Side-chain changes in a nanobody directed at ribosomal protein bS6

The target was the bacterial small ribosomal subunit protein bS6: MPLYEHVMIARQDLSNTQAEGLIEHFGTVLSDNGGKLVDHEYWGVKTMAYKINKNRKGHYAFLRSDAPAPAVHEMERLMRLHDDVMRVLTIKVDEHAELPSVQMQKREERGDRRERR

The starting nanobody, numbered sequentially like the target, was: QVQLVESGGGLVQAGGSLRLSCAASGSAFITYYSGWYRQAPGKERELVAAIRIFPRTKYADSVKGRFTISRDNAKNTVYLQMNSLKPEDTAVYYCNFRIFVLSDDDLSLESYWGKGTPVTVSS

A model of the two together, with the target as the first chain:
């Protein structure tokens, strides 16, 4: 089956748990439609280059799928309709590169940081 | 708007080394892919080395073991260390960045090319 990579941006006022729950939800959409969410990375809350509906930040998630095109189209359709999802991008790829991405390194460093002390 | 500035090319003797740099200007973007390509006169542009948002790299067979691609994400800069240079490496070298670009109505993956930096390897 074809391989895809996806970036999803969710509204900033979600908790991290709610944002990660969106990833699980759309993974289920893929499996219900004959595809598979192969793996994912939750990149955390990031400042966006552009405000979207009063949001200056968003929850960035990276998803990798092994799915027929109709399953991906249905997932994207539902993402665009979802009140919590602001943006989605799908890239068709020839292979899934090894994880973790460099974005997970920055996320781990941010979690360990002590800014005032 | 993203602009790419290559540097580090020039004339070098066979067996020598050069280090190319390509800096992407701008802020608040996430780079998905960076690569170095080359084009000799009368030939098609070919991939030399690539590095993606993931740490794994890719090289053309003709440069494996001699060239190393690396990245400084804080500076949005990609490097190509070229060792044991041969006359066959003579070409114009171009950098390519593919960047997630967010606008008010879309998120897209956009491709940007540098203007090229000439490398000449003499015998």
């Amino acid at each position: 089956m074809p391989l895809y990579e996806h970036v999803m941006i969710a509204r900033q006022d979600l908790s991290n748990t709610q944002a990660e729950g969106l990833i699980e939800h759309f993974g289920t959409v893929l499996s219900d439609n004959g595809g598979k969410l192969v793996d994912h990375e939750y990149w955390g809350v990031k400042t966006m280059a552009y405000k979207i509906n009063k949001n200056r930040k968003g929850h960035y998630a990276f998803l990798r799928s092994d799915a027929p095109a109709p399953a991906v189209h249905e997932m994207e359709r539902l993402m665009r309709l979802h009140d919590d999802v602001m943006r989605v991008l799908t890239i068709k790829v020839d292979e899934h590169a090894e994880l973790p991405s460099v974005q997970m390194q920055k996320r781990e460093e941010r979690g360990d940081r002590r800014e005032r002390r | 708007q993203v602009q790419l500035v290559e540097s580090g090319g020039g004339l070098v003797q066979a067996g020598g080394s050069l280090r190319l740099s390509c800096a992407a200007s701008g802020s608040a973007f996430i780079t998905y892919y960076s690569g170095w390509y080359r084009q000799a006169p009368g030939k098609e542009r070919e991939l030399v080395a690539a590095i993606r948002i993931f740490p794994r790299t890719k090289y053309a067979d003709s440069v494996k073991g001699r060239f190393t691609i690396s990245r400084d994400n804080a500076k949005n800069t990609v490097y190509l260390q070229m060792n044991s240079l041969k006359p066959e490496d003579t070409a114009v070298y171009y950098c390519n960045f593919r960047i997630f670009v967010l606008s008010d109505d879309d998120l897209s993956l956009e491709s940007y090319w540098g203007k090229g930096t000439p490398v000449t390897v003499s015998s």

Every structure described here, and every gain or loss in binding, was a computational estimate and not a measurement.

With Leu102Phe in CDR3, the first candidate was predicted to bind worse than the starting nanobody. The leucine had rested against the target's Ile9, Met48, Ile52 and Arg87. Phenylalanine reached Tyr50 but left Ile9, and neighbouring binder residues lost contacts with Ile91 and Arg87. The rigid ring may have unsettled the loop.

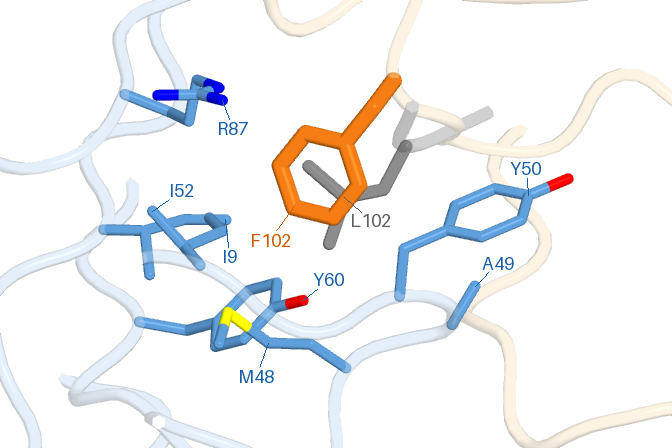
Leu102Phe near the target's Ile9, Met48, Tyr50 and Ile52, with the old side chain gray, the new one orange and target residues blue. Throughout, dashed lines are the polar contacts of just the one model drawn; a bond that most other predictions lack is treated as absent in the text.

Ser103Thr and Leu107Ala, both in CDR3, yielded a binder expected to grip less firmly than the parent sequence. Threonine preserved the backbone hydrogen bond to the target's Arg87. Alanine, however, only grazed a strand surface where leucine had covered Val7, Ile9, Arg87 and Leu89. Lost nonpolar contact was the likelier cause, although the changes were not separated.

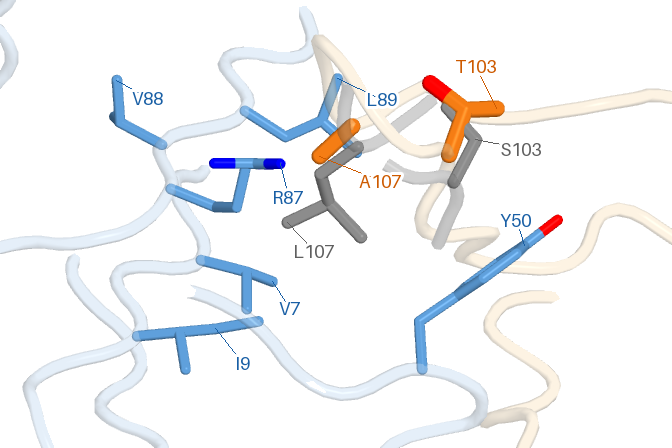
Ser103Thr and Leu107Ala with the target's Val7, Ile9, Arg87 and Leu89.

Ser103Leu with Leu109Gly, again in CDR3, sharply diminished predicted affinity. The serine had bonded to the target's Arg87 through the backbone, and the leucine had lain against Ile91. No reliable bound arrangement emerged, so added bulk at one position could not be distinguished from a missing side chain at the other.

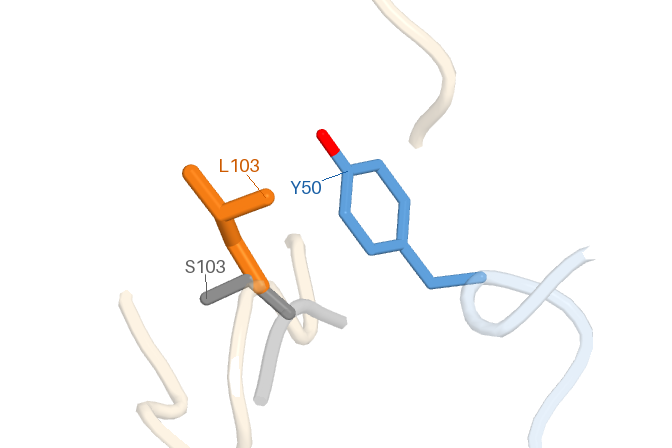
Ser103Leu beside the target's Tyr50.

When Ala28Trp in CDR1 was combined with Phe100Trp in CDR3, binding was expected to be much poorer. Alanine had touched the target's Ala49, while phenylalanine had covered Val7, Leu89 and Ile91. The candidate could not be placed with confidence. Either site may have lacked room for an indole ring.

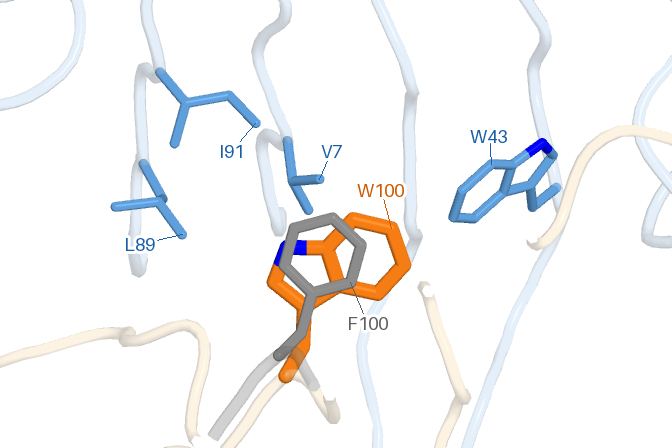
Phe100Trp with the target's Val7, Trp43, Leu89 and Ile91.

With Asp104Met and Leu109Trp in CDR3, the modelled binder bound far worse. In the parent sequence, the aspartate met the target's Tyr50 and made a backbone hydrogen bond to Arg87, and the leucine met Ile91. Both replacements offered more nonpolar surface, but without a dependable model of the complex neither could be singled out.

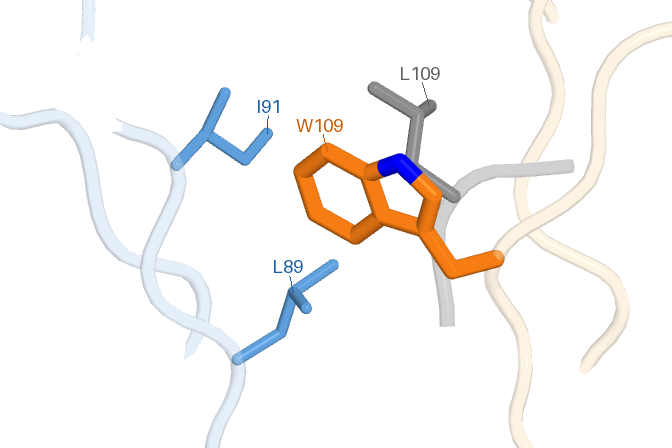
Leu109Trp near the target's Leu89 and Ile91, with the variant overlaid on the earlier design's pose.

Ile53Val in CDR2 and Leu102Arg in CDR3 gave a candidate with a much weaker predicted grip. Isoleucine had lain against the target's Trp43 and Gln103 and shared a backbone hydrogen bond with its Val102. The new position of the binder was uncertain. Arginine would have brought positive charge into a largely nonpolar site beside the target's Arg87, though the shorter valine may also have contributed.

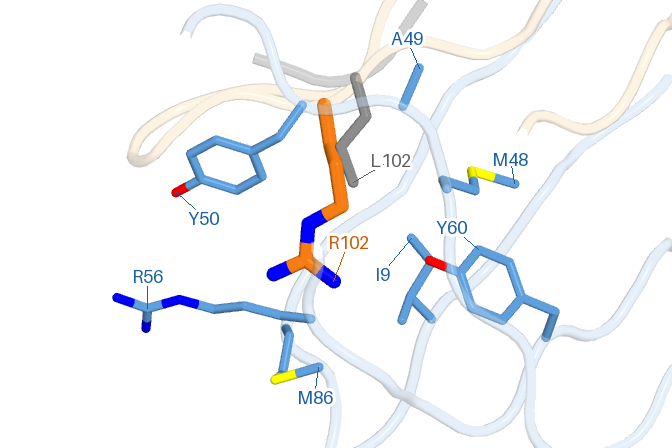
Leu102Arg among the target's Ile9, Met48, Tyr50 and Tyr60.

Leu102Trp and Ser108Gly in CDR3 appeared to lower computed affinity. Tryptophan retained the leucine's target partners and added Met86, while position 108 only brushed Leu89 before and after. These contacts did not account for the decline, but a large aromatic residue at 102 had again brought no benefit.

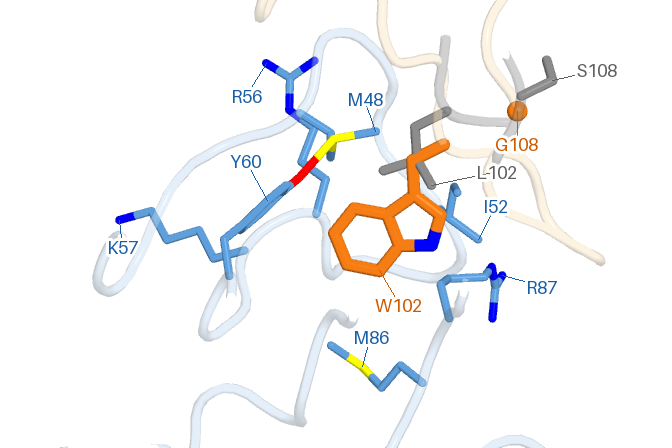
Leu102Trp and Ser108Gly, with the target's Met48, Ile52, Met86 and Arg87.

When Ile53Tyr was made alone in CDR2, predicted binding was poorer. Tyrosine still touched the target's Trp43, but the contact with its Gln103 and the backbone bond to its Val102 disappeared. The binder shifted, and its Phe54 left Phe62, Ala97 and Ser101. The ring was probably too large to let the two backbones pair.

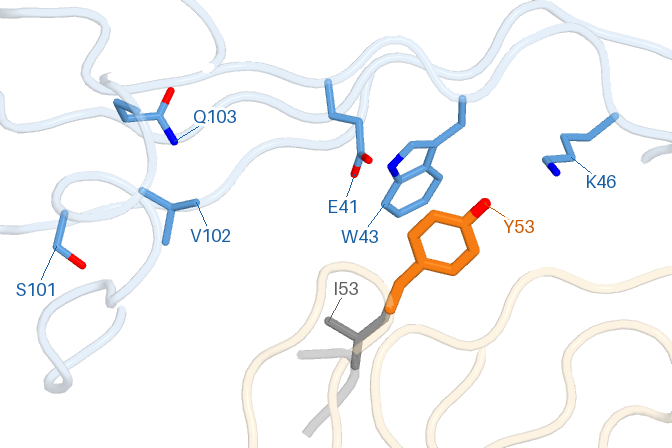
Ile53Tyr with the target's Trp43, Val102 and Gln103.

With Lys58Asn in CDR2 and Leu102Val in CDR3, the binder was predicted to bind better. Position 58 made no lasting target contact in either form. Valine kept only Ile52 of the leucine's partners, but in CDR1, Ala28 gained the target's Thr47 and Ile30 gained its Gln103. A smaller residue may have let the binder settle more favorably, although neither change was tested alone. This candidate became the parent sequence.

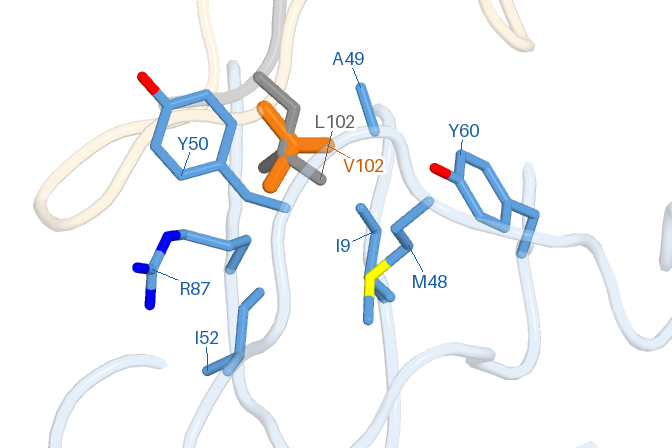
Leu102Val with the target's Ile9, Met48, Ile52 and Arg87.

Pro55Gly in CDR2 and Glu110Lys in CDR3 produced a binder expected to hold less firmly than this new parent. Proline had only skimmed the target's Glu98 and Pro100, and neither replacement made a steady contact. The binder's Phe54 exchanged Glu5 for Glu41 and Arg64, while Ile30 and Ile53 both lost the target's Gln103. Glycine may have loosened a loop that proline had held in shape.

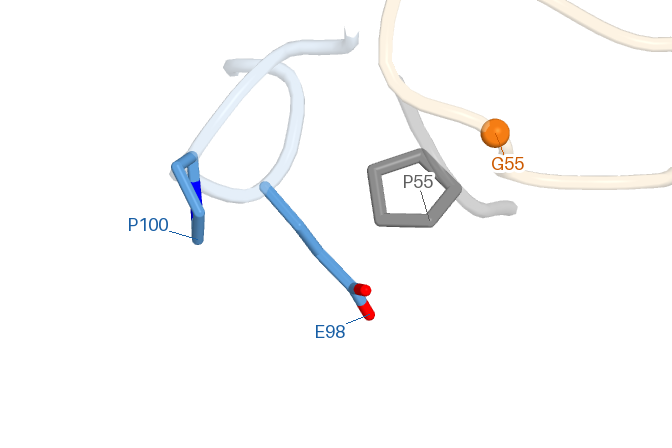
Pro55Gly near the target's Glu98 and Pro100.

Ala28Leu in CDR1 with Ile53Ala in CDR2 reduced modelled affinity. Leucine touched the target's Thr47, as alanine had. At position 53, the contacts with the target's Trp43 and Gln103 vanished along with the backbone bond to its Val102, and the binder's Phe54 left Glu5 and met Trp43. A methyl group was apparently too little to anchor this loop.

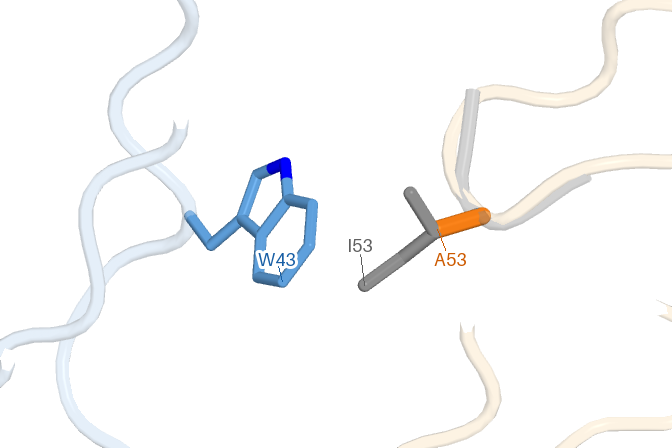
Ile53Ala beside the target's Trp43, with the old binder overlaid on the new pose.

When Arg56Asp was introduced in CDR2, binding was predicted to be better. The change replaced a salt bridge to the target's Glu95 with a nearby like charge, which would ordinarily be unfavorable. Elsewhere, the binder's Ala28 gained Ala49 and its Asn73 lost Lys106. The contacts did not explain the improvement, though the binder's Arg52 still supplied a partner for Glu95. The change was carried into the parent sequence.

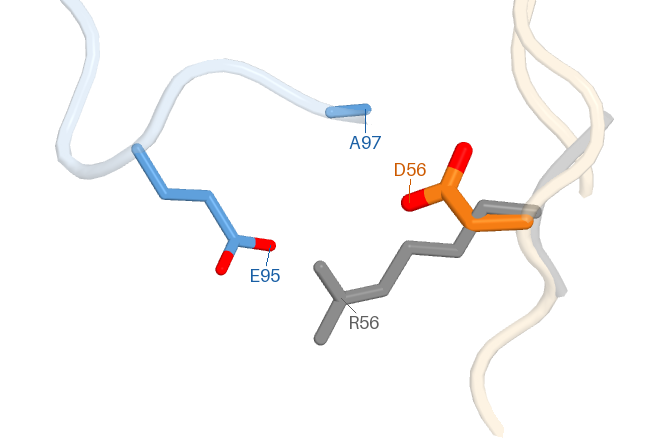
Arg56Asp near the target's Glu95 and Ala97.

With Ile30Leu in CDR1 and Phe54Met in CDR2, the candidate bound worse in the prediction. Leucine kept the isoleucine's target partners, Trp43, Lys46, Tyr60 and Gln103. Methionine retained Phe62, Ala97, Leu99 and Ser101 but lost Glu5, and the binder's Arg52 no longer paired with Glu95. A flexible chain may have filled this site less well than a flat ring, though the leucine could also have mattered.

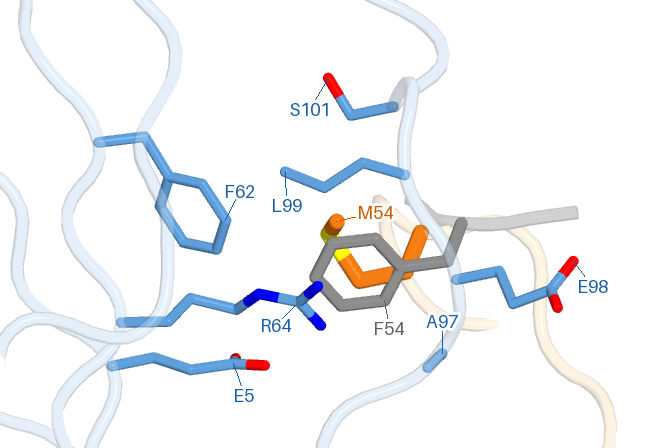
Phe54Met with the target's Glu5, Phe62, Ala97, Leu99 and Ser101.

Asp106Tyr and Leu107Trp in CDR3 yielded a far looser predicted grip. Tyrosine gave up the aspartate's backbone hydrogen bond to the target's Arg87. Tryptophan kept the leucine's contacts and added Tyr60, but CDR1 lost the target's Thr47 and Gln103, and the salt bridge from the binder's Arg52 to Glu95 broke. Extra bulk in one loop seemed to compromise the others.

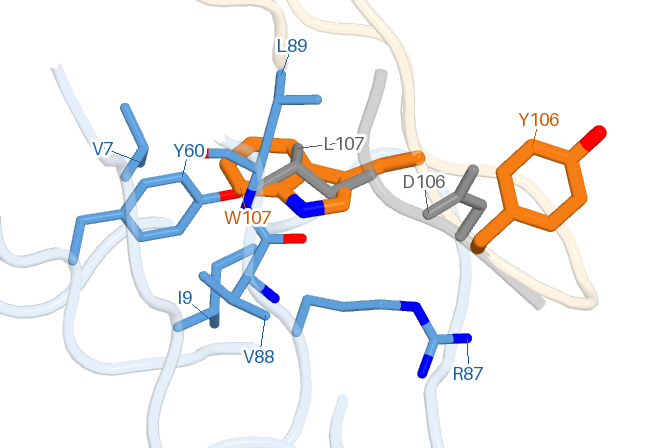
Asp106Tyr and Leu107Trp with the target's Val7, Ile9, Tyr60, Arg87 and Leu89.

Ile30Thr, alone in CDR1, greatly diminished computed affinity. Isoleucine had spanned the target's Trp43, Lys46, Tyr60 and Gln103, whereas threonine reached only Trp43. Both residues are beta-branched, so the loss pointed to a need for isoleucine's length and nonpolar surface against these rings and long side chains.

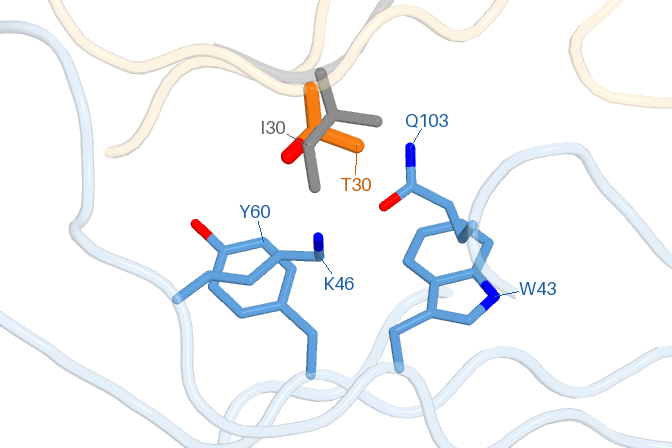
Ile30Thr with the target's Trp43, Lys46, Tyr60 and Gln103.

When Leu109Asn was made in CDR3, binding was expected to be much poorer. Both residues only lightly touched the target's Leu89 and Ile91, yet the binder moved. Its Asp56 gained a salt bridge to Arg64, but its Tyr32 lost a hydrogen bond to Glu5, and CDR1 lost Thr47 and Gln103. Leucine may have supported the loop's shape or sheltered the nonpolar edge of the interface.

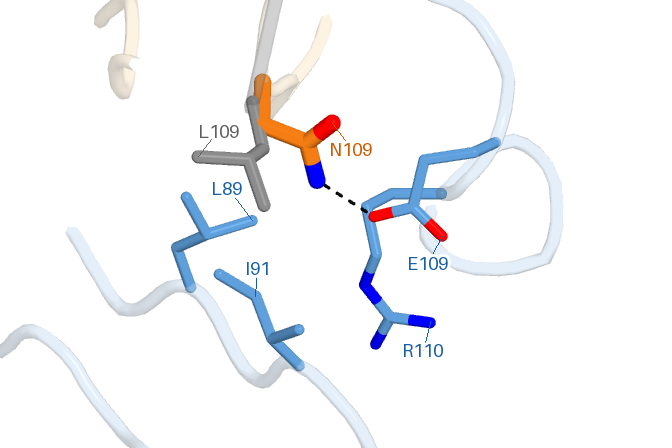
Leu109Asn near the target's Leu89 and Ile91, with the old binder overlaid on the new pose.

With Asp104Pro and Asp106Gly in CDR3, the binder was predicted to bind better. Both aspartates had made backbone hydrogen bonds to the target's Arg87. Proline instead lay against Tyr50, and glycine only grazed Arg87. A rigid ring paired with a flexible residue may have suited the turn of the loop, although their contributions were not separated. Both changes entered the parent sequence.

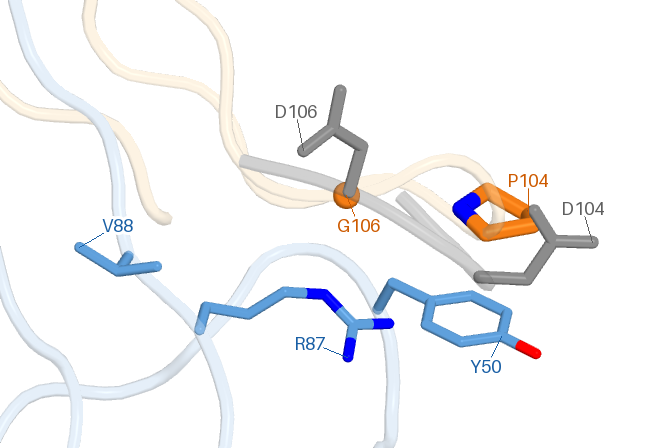
Asp104Pro and Asp106Gly with the target's Tyr50, Arg87 and Val88.

Ile30Gln and Tyr32Phe in CDR1 gave a binder computed to grip much less firmly. Glutamine kept the target's Lys46 and Tyr60 but lost Trp43 and Gln103. Phenylalanine touched Glu5, Phe62 and Ile91 but lacked the hydroxyl for tyrosine's hydrogen bond to Glu5. The binder shifted, its Arg52 switched from Glu95 to Glu5, and its Ile53 lost the backbone bond to the target's Val102. Either change could have started this rearrangement.

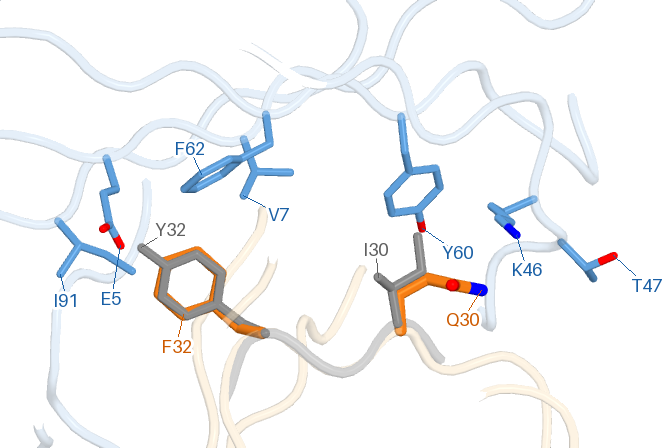
Ile30Gln and Tyr32Phe with the target's Glu5, Lys46, Tyr60 and Phe62, the old binder overlaid on the new pose.

The best design overall carried Arg56Asp, Lys58Asn, Leu102Val, Asp104Pro and Asp106Gly. It had a confidently modelled interface and was predicted to bind far better than the starting nanobody.

Its sequence was: QVQLVESGGGLVQAGGSLRLSCAASGSAFITYYSGWYRQAPGKERELVAAIRIFPDTNYADSVKGRFTISRDNAKNTVYLQMNSLKPEDTAVYYCNFRIFVVSPDGLSLESYWGKGTPVTVSS

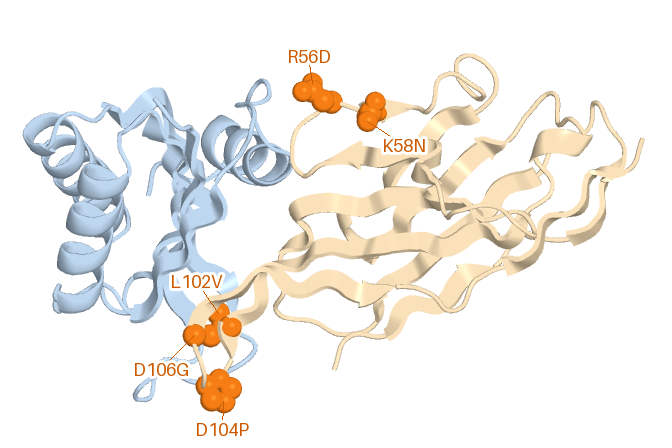
The final complex, with the target pale blue, the binder pale orange and side chains that differ from the start as orange spheres.

The predictions favored a binder that covered the nonpolar strand surface of bS6 with well-fitting side chains. In CDR3, Phe100 and Leu107 together lay over the target's Val7, Ile9, Leu89 and Ile91, with a leucine preferred at 109 despite its modest contact. In the other loops, the favored residues were aliphatic Ile30 and Ile53 against the target's Trp43 and Gln103, aromatic Phe54 against Phe62 and Leu99, and small Ala28 beside Thr47 to Ala49. The best design also retained three polar links, from Tyr32 to the target's Glu5, from Arg52 to its Glu95, and from the backbone of Ile53 to that of its Val102.

Predicted gains came with compact residues in CDR3, namely valine at 102 beside the target's Met48 and Ile52, proline at 104 against its Tyr50 and glycine at 106, and with aspartate at 56 in CDR2. Only the aspartate was tested alone. The predictions argued against polar residues at binder positions 30 and 109, against a ring at 53 and, mostly from paired changes, against shortening 53 or 107 and placing bulky or charged residues at 102. Every candidate with a new tryptophan fared worse, even when it touched more of the target.